Tuning a minibinder against an Smr domain

The surface this binder covers is a patch of beta strands and an adjoining loop on an Smr domain-containing protein from Alphaproteobacteria. The strands present lysines, a tyrosine, a glutamate and some hydrophobic side chains, and the loop carries a tryptophan. A 77-residue minibinder meets this patch with its second and third helices.

Target sequence: MRKLDLHDLTLEEAYDEFNEFINRAYSDNISKVEVITGKSGQIRREFPYWSENSHQIKYHEMSWHGGSFVIKIEKKF

Starting binder: SNFENYSVEELERIVEALARSEARDSREYRAYLLALRAHLDRMQREGPEEYRERYFQLLLEVLDLIDDYDDRMAALQ

A model of the two together, with the target as the first chain:
């Protein structure tokens, strides 16, 4: 499964990297990806909103440890 | 359904069998998946820590099966 690690980034950098990563996954017809946010902090708090506002994300599930999300990507037609 | 009587290994076999089920178009199939999803979600958050990753992976598989069911039903209309 493709992974993106957003730790050590500024909030603006993380948002840009997130969107680019999702767009690439959608373009490549990848059905699921993982995004590592850490268990706390501003990126962790913002991530659910970024995910919910993306047209290319069908849903997300937070991992049991709380430090990452698995994301279901919409199918490209 | 009383999924609390199953080990994580038994649940893994059940999910594998559901992926191959000939009854995958029935409403009972979807209802079973929803009940299993609820159990797996609880176990990945509250169950024995040594099994939480396995419960989380099963949850993701069951979500895929529900999604596949809904796609099949939409295509039959």
């Amino acid at each position: 499964m493709r992974k993106l690690d957003l730790h050590d980034l500024t909030l603006e950098e993380a948002y840009d990297e997130f969107n680019e990563f999702i767009n690439r996954a959608y373009s490549d017809n990848i059905s699921k990806v993982e995004v590592i946010t850490g268990k706390s902090g501003q990126i962790r708090r913002e991530f659910p909103y970024w995910s919910e506002n993306s047209h290319q994300i069908k849903y997300h599930e937070m991992s049991w440890h709380g430090g990452s999300f698995v994301i279901k990507i919409e199918k490209k037609f | 359904s009383n999924f609390e009587n199953y080990s994580v290994e038994e649940l893994e076999r059940i999910v594998e069998a559901l992926a191959r089920s000939e009854a995958r178009d029935s409403r009972e199939y979807r209802a079973y998946l929803l009940a299993l999803r609820a159990h797996l979600d609880r176990m990945q958050r509250e169950g024995p820590e040594e099994y939480r990753e396995r419960y989380f992976q099963l949850l993701l598989e069951v979500l895929d099966l529900i999604d596949d069911y809904d796609d099949r039903m939409a295509a039959l209309q």

Every structure here, and every gain, loss or tie in binding, is a computational estimate rather than a measurement. Each design makes one substitution in the incumbent, the best binder so far.

1. D67L replaces an aspartate on binder helix 3 that rests against target K58 and forms a salt bridge with it. Introducing D67L lowers the predicted affinity, and the starting design stays. The variant has no reliable bound structure, but a likely cost is the lost charge, since leucine cannot pair with a lysine's amino group.

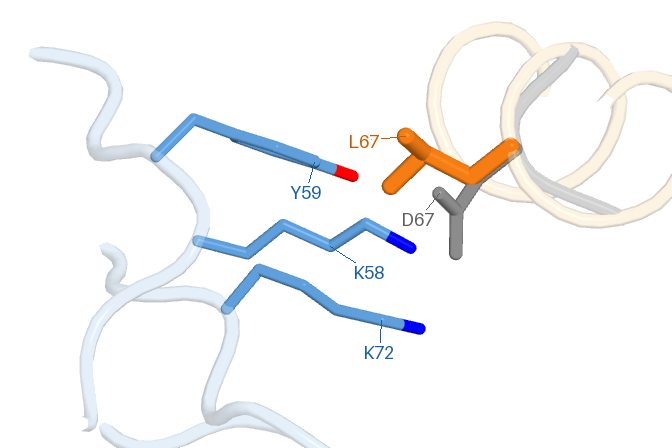
D67L laid onto the earlier design's pose, with the old side chain gray, the new one orange, and target K58, Y59 and K72 blue. Only one of the repeated predictions is pictured each time, with dashes for its possible hydrogen bonds; some don't hold up in repeat predictions, and the text doesn't count them.

2. E53K reverses the charge of a helix 3 glutamate that hydrogen-bonds to target W64. The variant's predicted engagement with the target intensifies, and it becomes the incumbent. K53 lies against W64, binder F56 now reaches that ring too, and binder D67 gains packing and a hydrogen bond with target Y59. Binder E49 leaves W64, and binder D71 loses its salt bridge to target K58. The benefit may come from this wider resettling more than from the lysine itself.

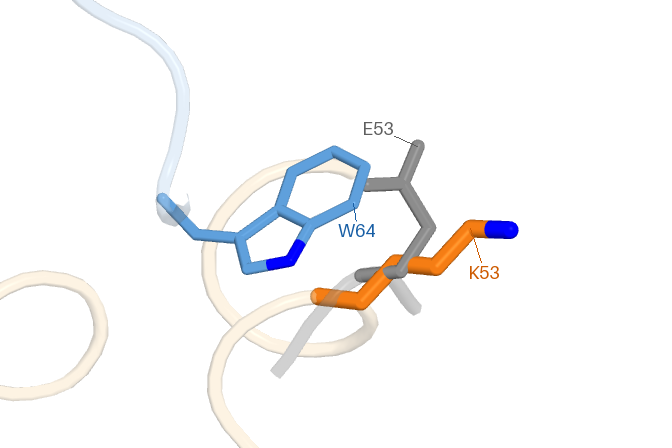
E53K beside target W64.

3. E61Q neutralizes the binder's own E61, a helix 3 residue with no lasting target contact. By the computed estimate, this is probably a neutral change, and it is not kept. The glutamine also stays clear of the target, which may be why the charge matters little.

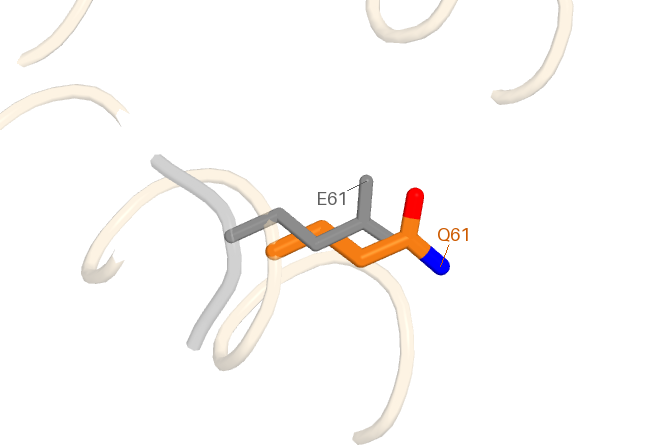
The binder's E61Q, with no target residue close enough to draw.

4. F56A removes a helix 3 aromatic ring that nestles against target M62, S63, W64 and V70. According to the prediction, F56A makes the binder far worse at holding the target, so F56 stays. No dependable complex emerges. A methyl group presumably cannot cover the largely hydrophobic surface that the ring spans between strands and loop.

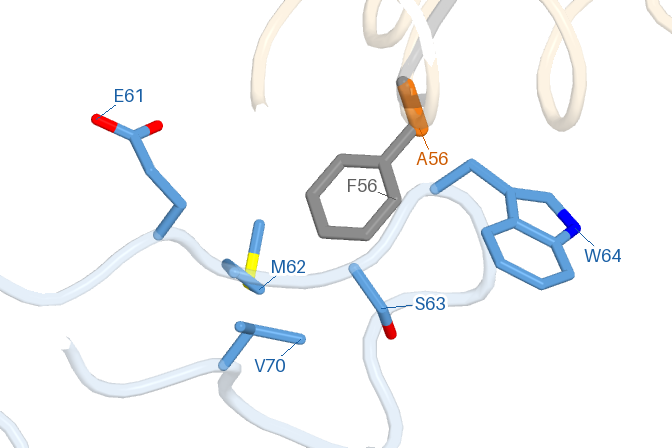
F56A laid onto the earlier pose, with target E61, M62, S63, W64 and V70.

5. D64K puts a positive charge on helix 3 where an aspartate forms a salt bridge with target K32. Modelled with the target, the variant is a much weaker binder and is dropped. Its placement is uncertain, but lysine facing lysine would plausibly turn an attraction into a repulsion.

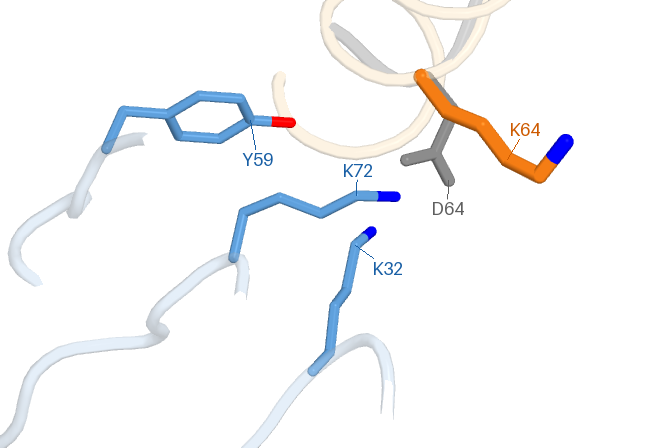
D64K overlaid on the earlier pose, near target K32, Y59 and K72.

6. D71E lengthens by one methylene the helix 3 aspartate that pairs with target K75. The predicted effect on binding is strongly negative, and D71 is retained. There is no trustworthy structure to explain so large a loss. Because the charge is unchanged, the aspartate's reach or local geometry may be what matters.

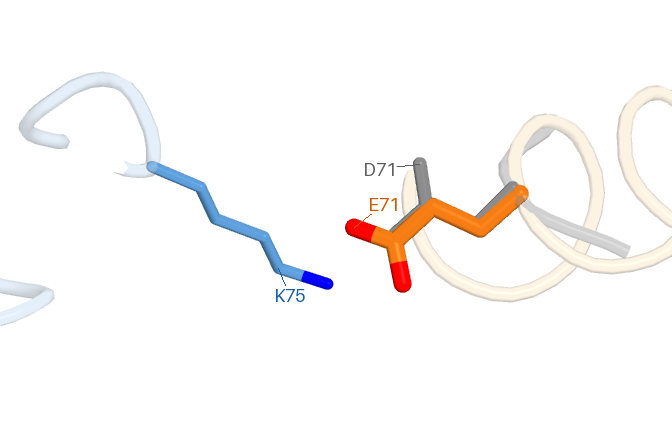
D71E laid onto the earlier pose, beside target K75.

7. L63V shortens a helix 3 leucine that touches target Y59 and E61. Introducing L63V keeps the predicted affinity about where it was, so the incumbent stands. Valine still meets Y59 but no longer reaches target E61. The hydrogen bond to Y59 passes from binder D67 to binder D64, and binder D71 switches from target K75 to K58. The leucine's extra reach appears dispensable.

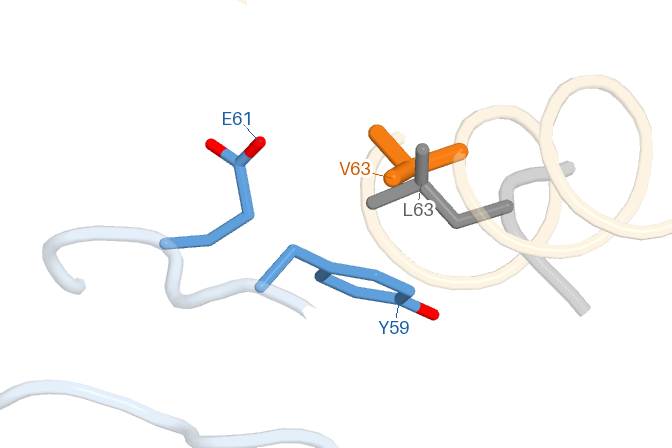
L63V with target Y59 and E61.

8. D67Q places a neutral amide where the incumbent's aspartate pairs with target K58 and both touches and hydrogen-bonds to target Y59. The variant's computed engagement fades sharply, and it is set aside. No clear binding arrangement is found. Glutamine can still make hydrogen bonds, so this result, together with D67L, suggests that the position needs its negative charge.

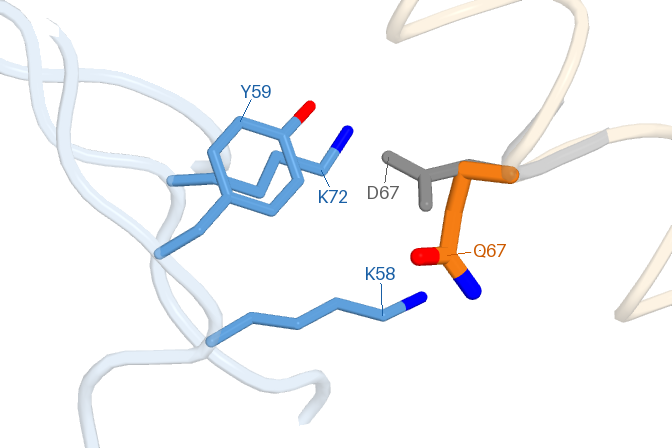
D67Q overlaid on the earlier pose, with target K58, Y59 and K72.

9. D71G strips away the binder side chain that forms a salt bridge with target K75. The prediction marks this as a far worse binder, leaving the incumbent in place. The complex cannot be modelled with confidence. Glycine gives up the charge and may loosen the helix, and with glutamate also failing, the position seems to favor aspartate specifically.

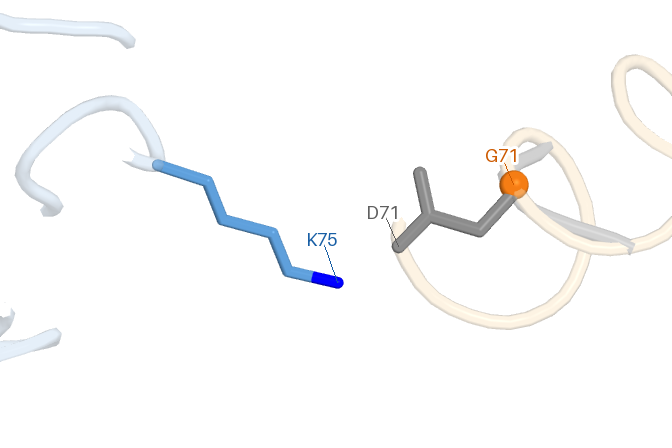
D71G laid onto the earlier pose, near target K75.

10. L63Y installs an aromatic ring where the binder's leucine meets target Y59 and E61. According to the prediction, the binder becomes much worse at holding the target, and the substitution is discarded. Its contacts cannot be read reliably. Since the smaller valine is tolerated, a reasonable inference is that tyrosine is too bulky for the space between helix and strand.

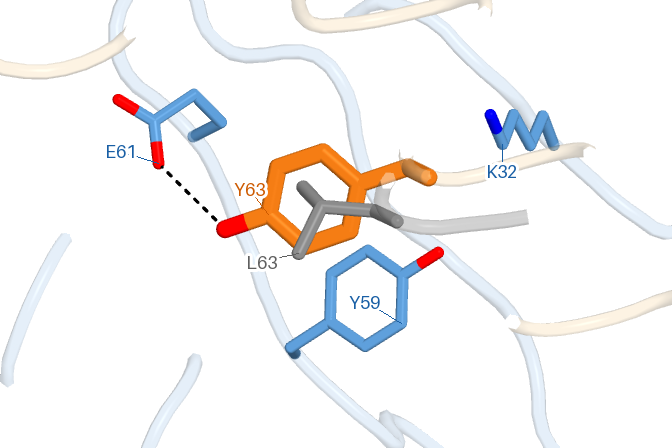
L63Y with target K32, Y59 and E61.

11. Q44S shortens a helix 2 glutamine that only grazes target M62, S63 and W64. Modelled in complex, the variant is seemingly a stronger binder, and Q44S joins E53K in the incumbent. Serine just brushes W64, while the neighboring binder residue R45 now settles against target M62. The smaller side chain may help by making room for that neighbor.

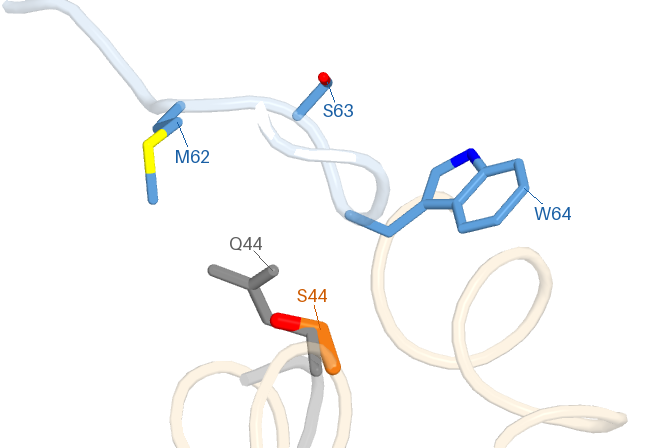
Q44S near target M62, S63 and W64.

12. D64N swaps the binder aspartate paired with target K32 for an amide of nearly the same shape. The computed effect on binding is severely negative, so D64 remains. The variant has no convincing bound position. Asparagine brings no repelling charge yet fails as lysine does, which points to the lost carboxylate as the shared problem.

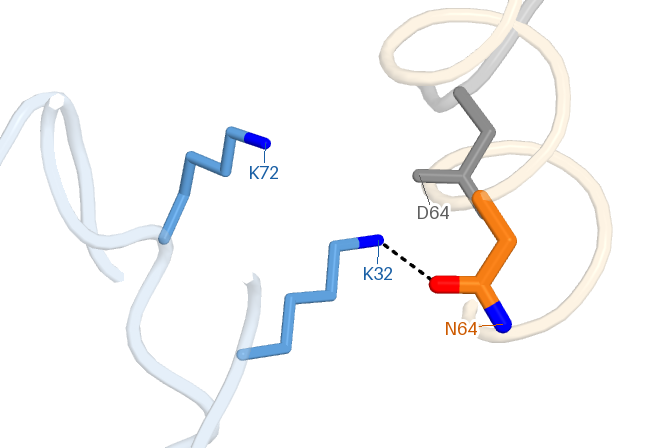
D64N with target K32 and K72.

13. D67Y replaces a binder aspartate that by now forms salt bridges with target K58 and K72, along with packing and a hydrogen bond at target Y59. Introducing D67Y greatly lowers the predicted affinity, and it is not carried forward. Again the structure is uncertain. Hydrophobic, polar and aromatic replacements have all lost ground here, probably because none can balance the nearby lysines.

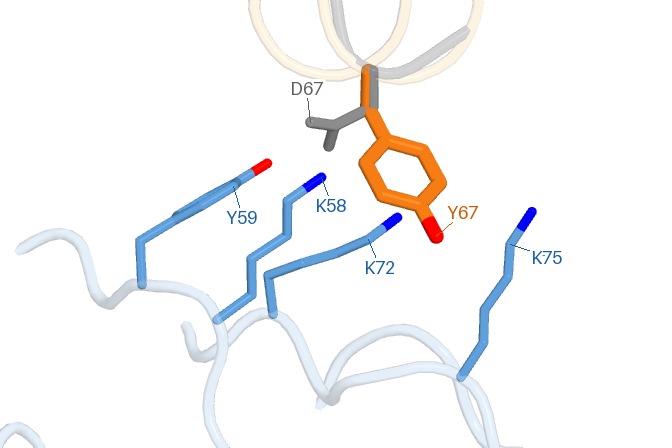
D67Y overlaid on the earlier pose, with target K58, Y59, K72 and K75.

14. D41R reverses the charge of a helix 2 aspartate that sits close to target E61, another acid. The variant's predicted engagement intensifies, making it the new incumbent. R41 forms a salt bridge with target E61, taking over from binder R37. On helix 3, D64 gains a hydrogen bond to target Y59 and a salt bridge to target K72, while D67 leaves Y59 and leans on target K58. Exchanging a repulsion for an attraction is the likely source of the gain.

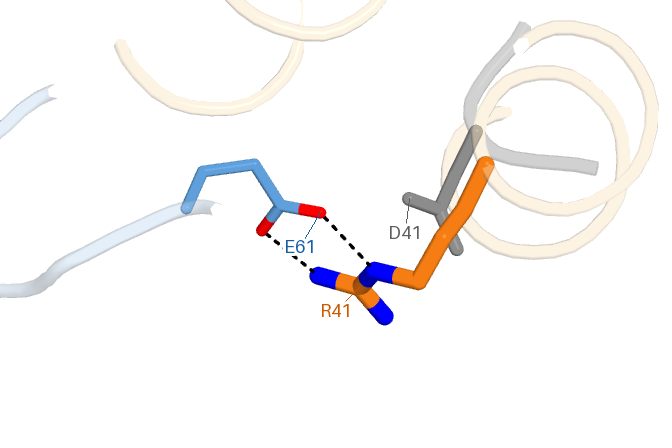
D41R beside target E61.

15. L63A trims the binder leucine lying against target Y59 and E61 to a methyl group. The computed verdict is that this is probably a better binder, and it takes over as incumbent. Alanine still touches Y59 but not target E61, and binder R45 loses a salt bridge to that glutamate. These losses do not explain the improvement, though a small residue may let the helix sit more comfortably.

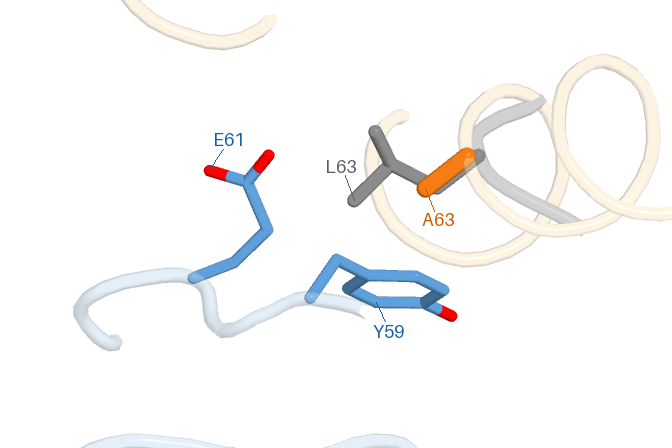
L63A with target Y59 and E61.

16. A63M puts a long, flexible side chain in place of the binder alanine that touches target Y59. According to the prediction, A63M makes the binder worse at holding the target, so alanine stays. Methionine reaches target Y59 and E61, and binder R45 regains its salt bridge to the latter. Restoring the leucine-like contacts does not help, consistent with bulk carrying a cost here.

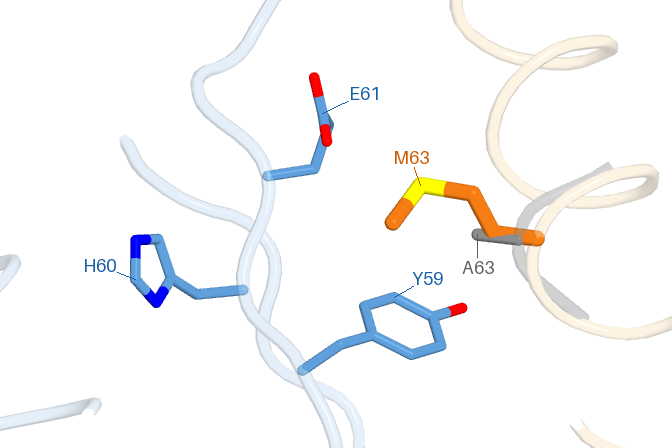
A63M with target Y59, H60 and E61.

17. K53E returns the binder lysine resting on target W64 to the original glutamate. Modelled in complex, the variant is seemingly no different as a binder, and the incumbent keeps K53. Glutamate now lies against W64 as well. The earlier advantage of lysine apparently depends on the surrounding sequence, and in this setting either side chain's methylene groups may serve against the ring.

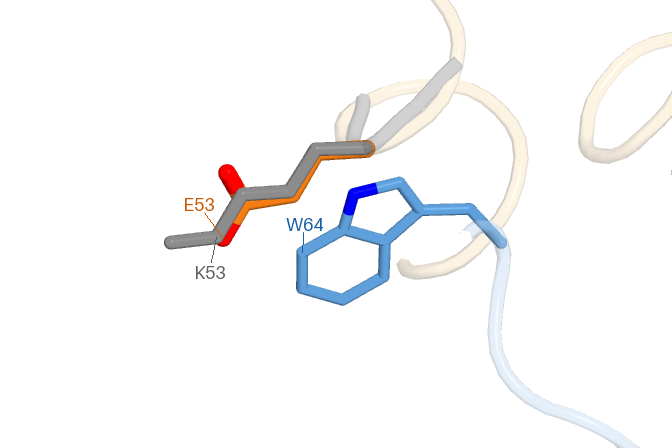
K53E beside target W64.

18. R20K exchanges one basic residue for another on binder helix 1, where the arginine has no persistent contact with the target. The predicted effect on binding is neutral, and the incumbent is unchanged. Lysine does not engage the target either, so the interface probably feels little of the swap.

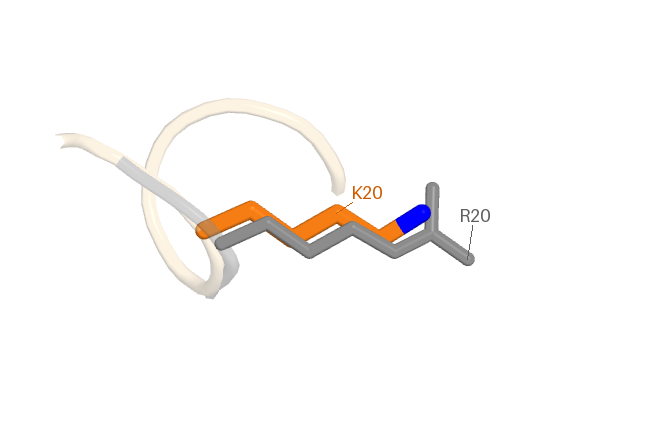
R20K, with no target residue near enough to draw.

The best binder overall is design 15, which carries D41R, Q44S, E53K and L63A. It is predicted to bind far better than the starting design, and its interface is modelled with confidence.

Final binder: SNFENYSVEELERIVEALARSEARDSREYRAYLLALRAHLRRMSREGPEEYRKRYFQLLLEVADLIDDYDDRMAALQ

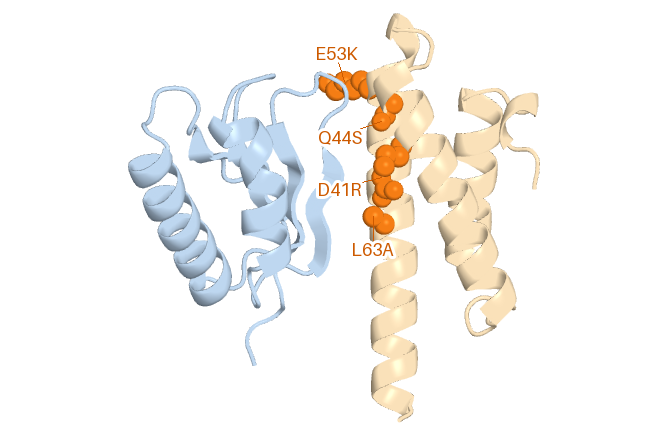
The whole final complex, with the target pale blue, the binder pale orange, and side chains that differ from the start as orange spheres.

Against this target, the predictions favor a hydrophobic anchor next to an acidic stripe on helix 3. Binder F56 is the anchor, covering target E61 through W64 and V70, with binder L59 and L60 packed alongside. Binder R45, R52 and K53 gather around target W64, although glutamate does about as well at position 53 in the final setting. The stripe is made of aspartates: binder D64 meets target K32, K72 and Y59, binder D67 meets target K58 and K72, and binder D71 meets target K58.

The predictions also favor arginine over aspartate at binder position 41, opposite target E61, and small side chains at binder positions 44 and 63. They disfavor removing the ring at 56, placing bulk at 63, and disturbing the aspartates, whether by neutralizing them, reversing the charge at 64 or merely lengthening 71 to glutamate.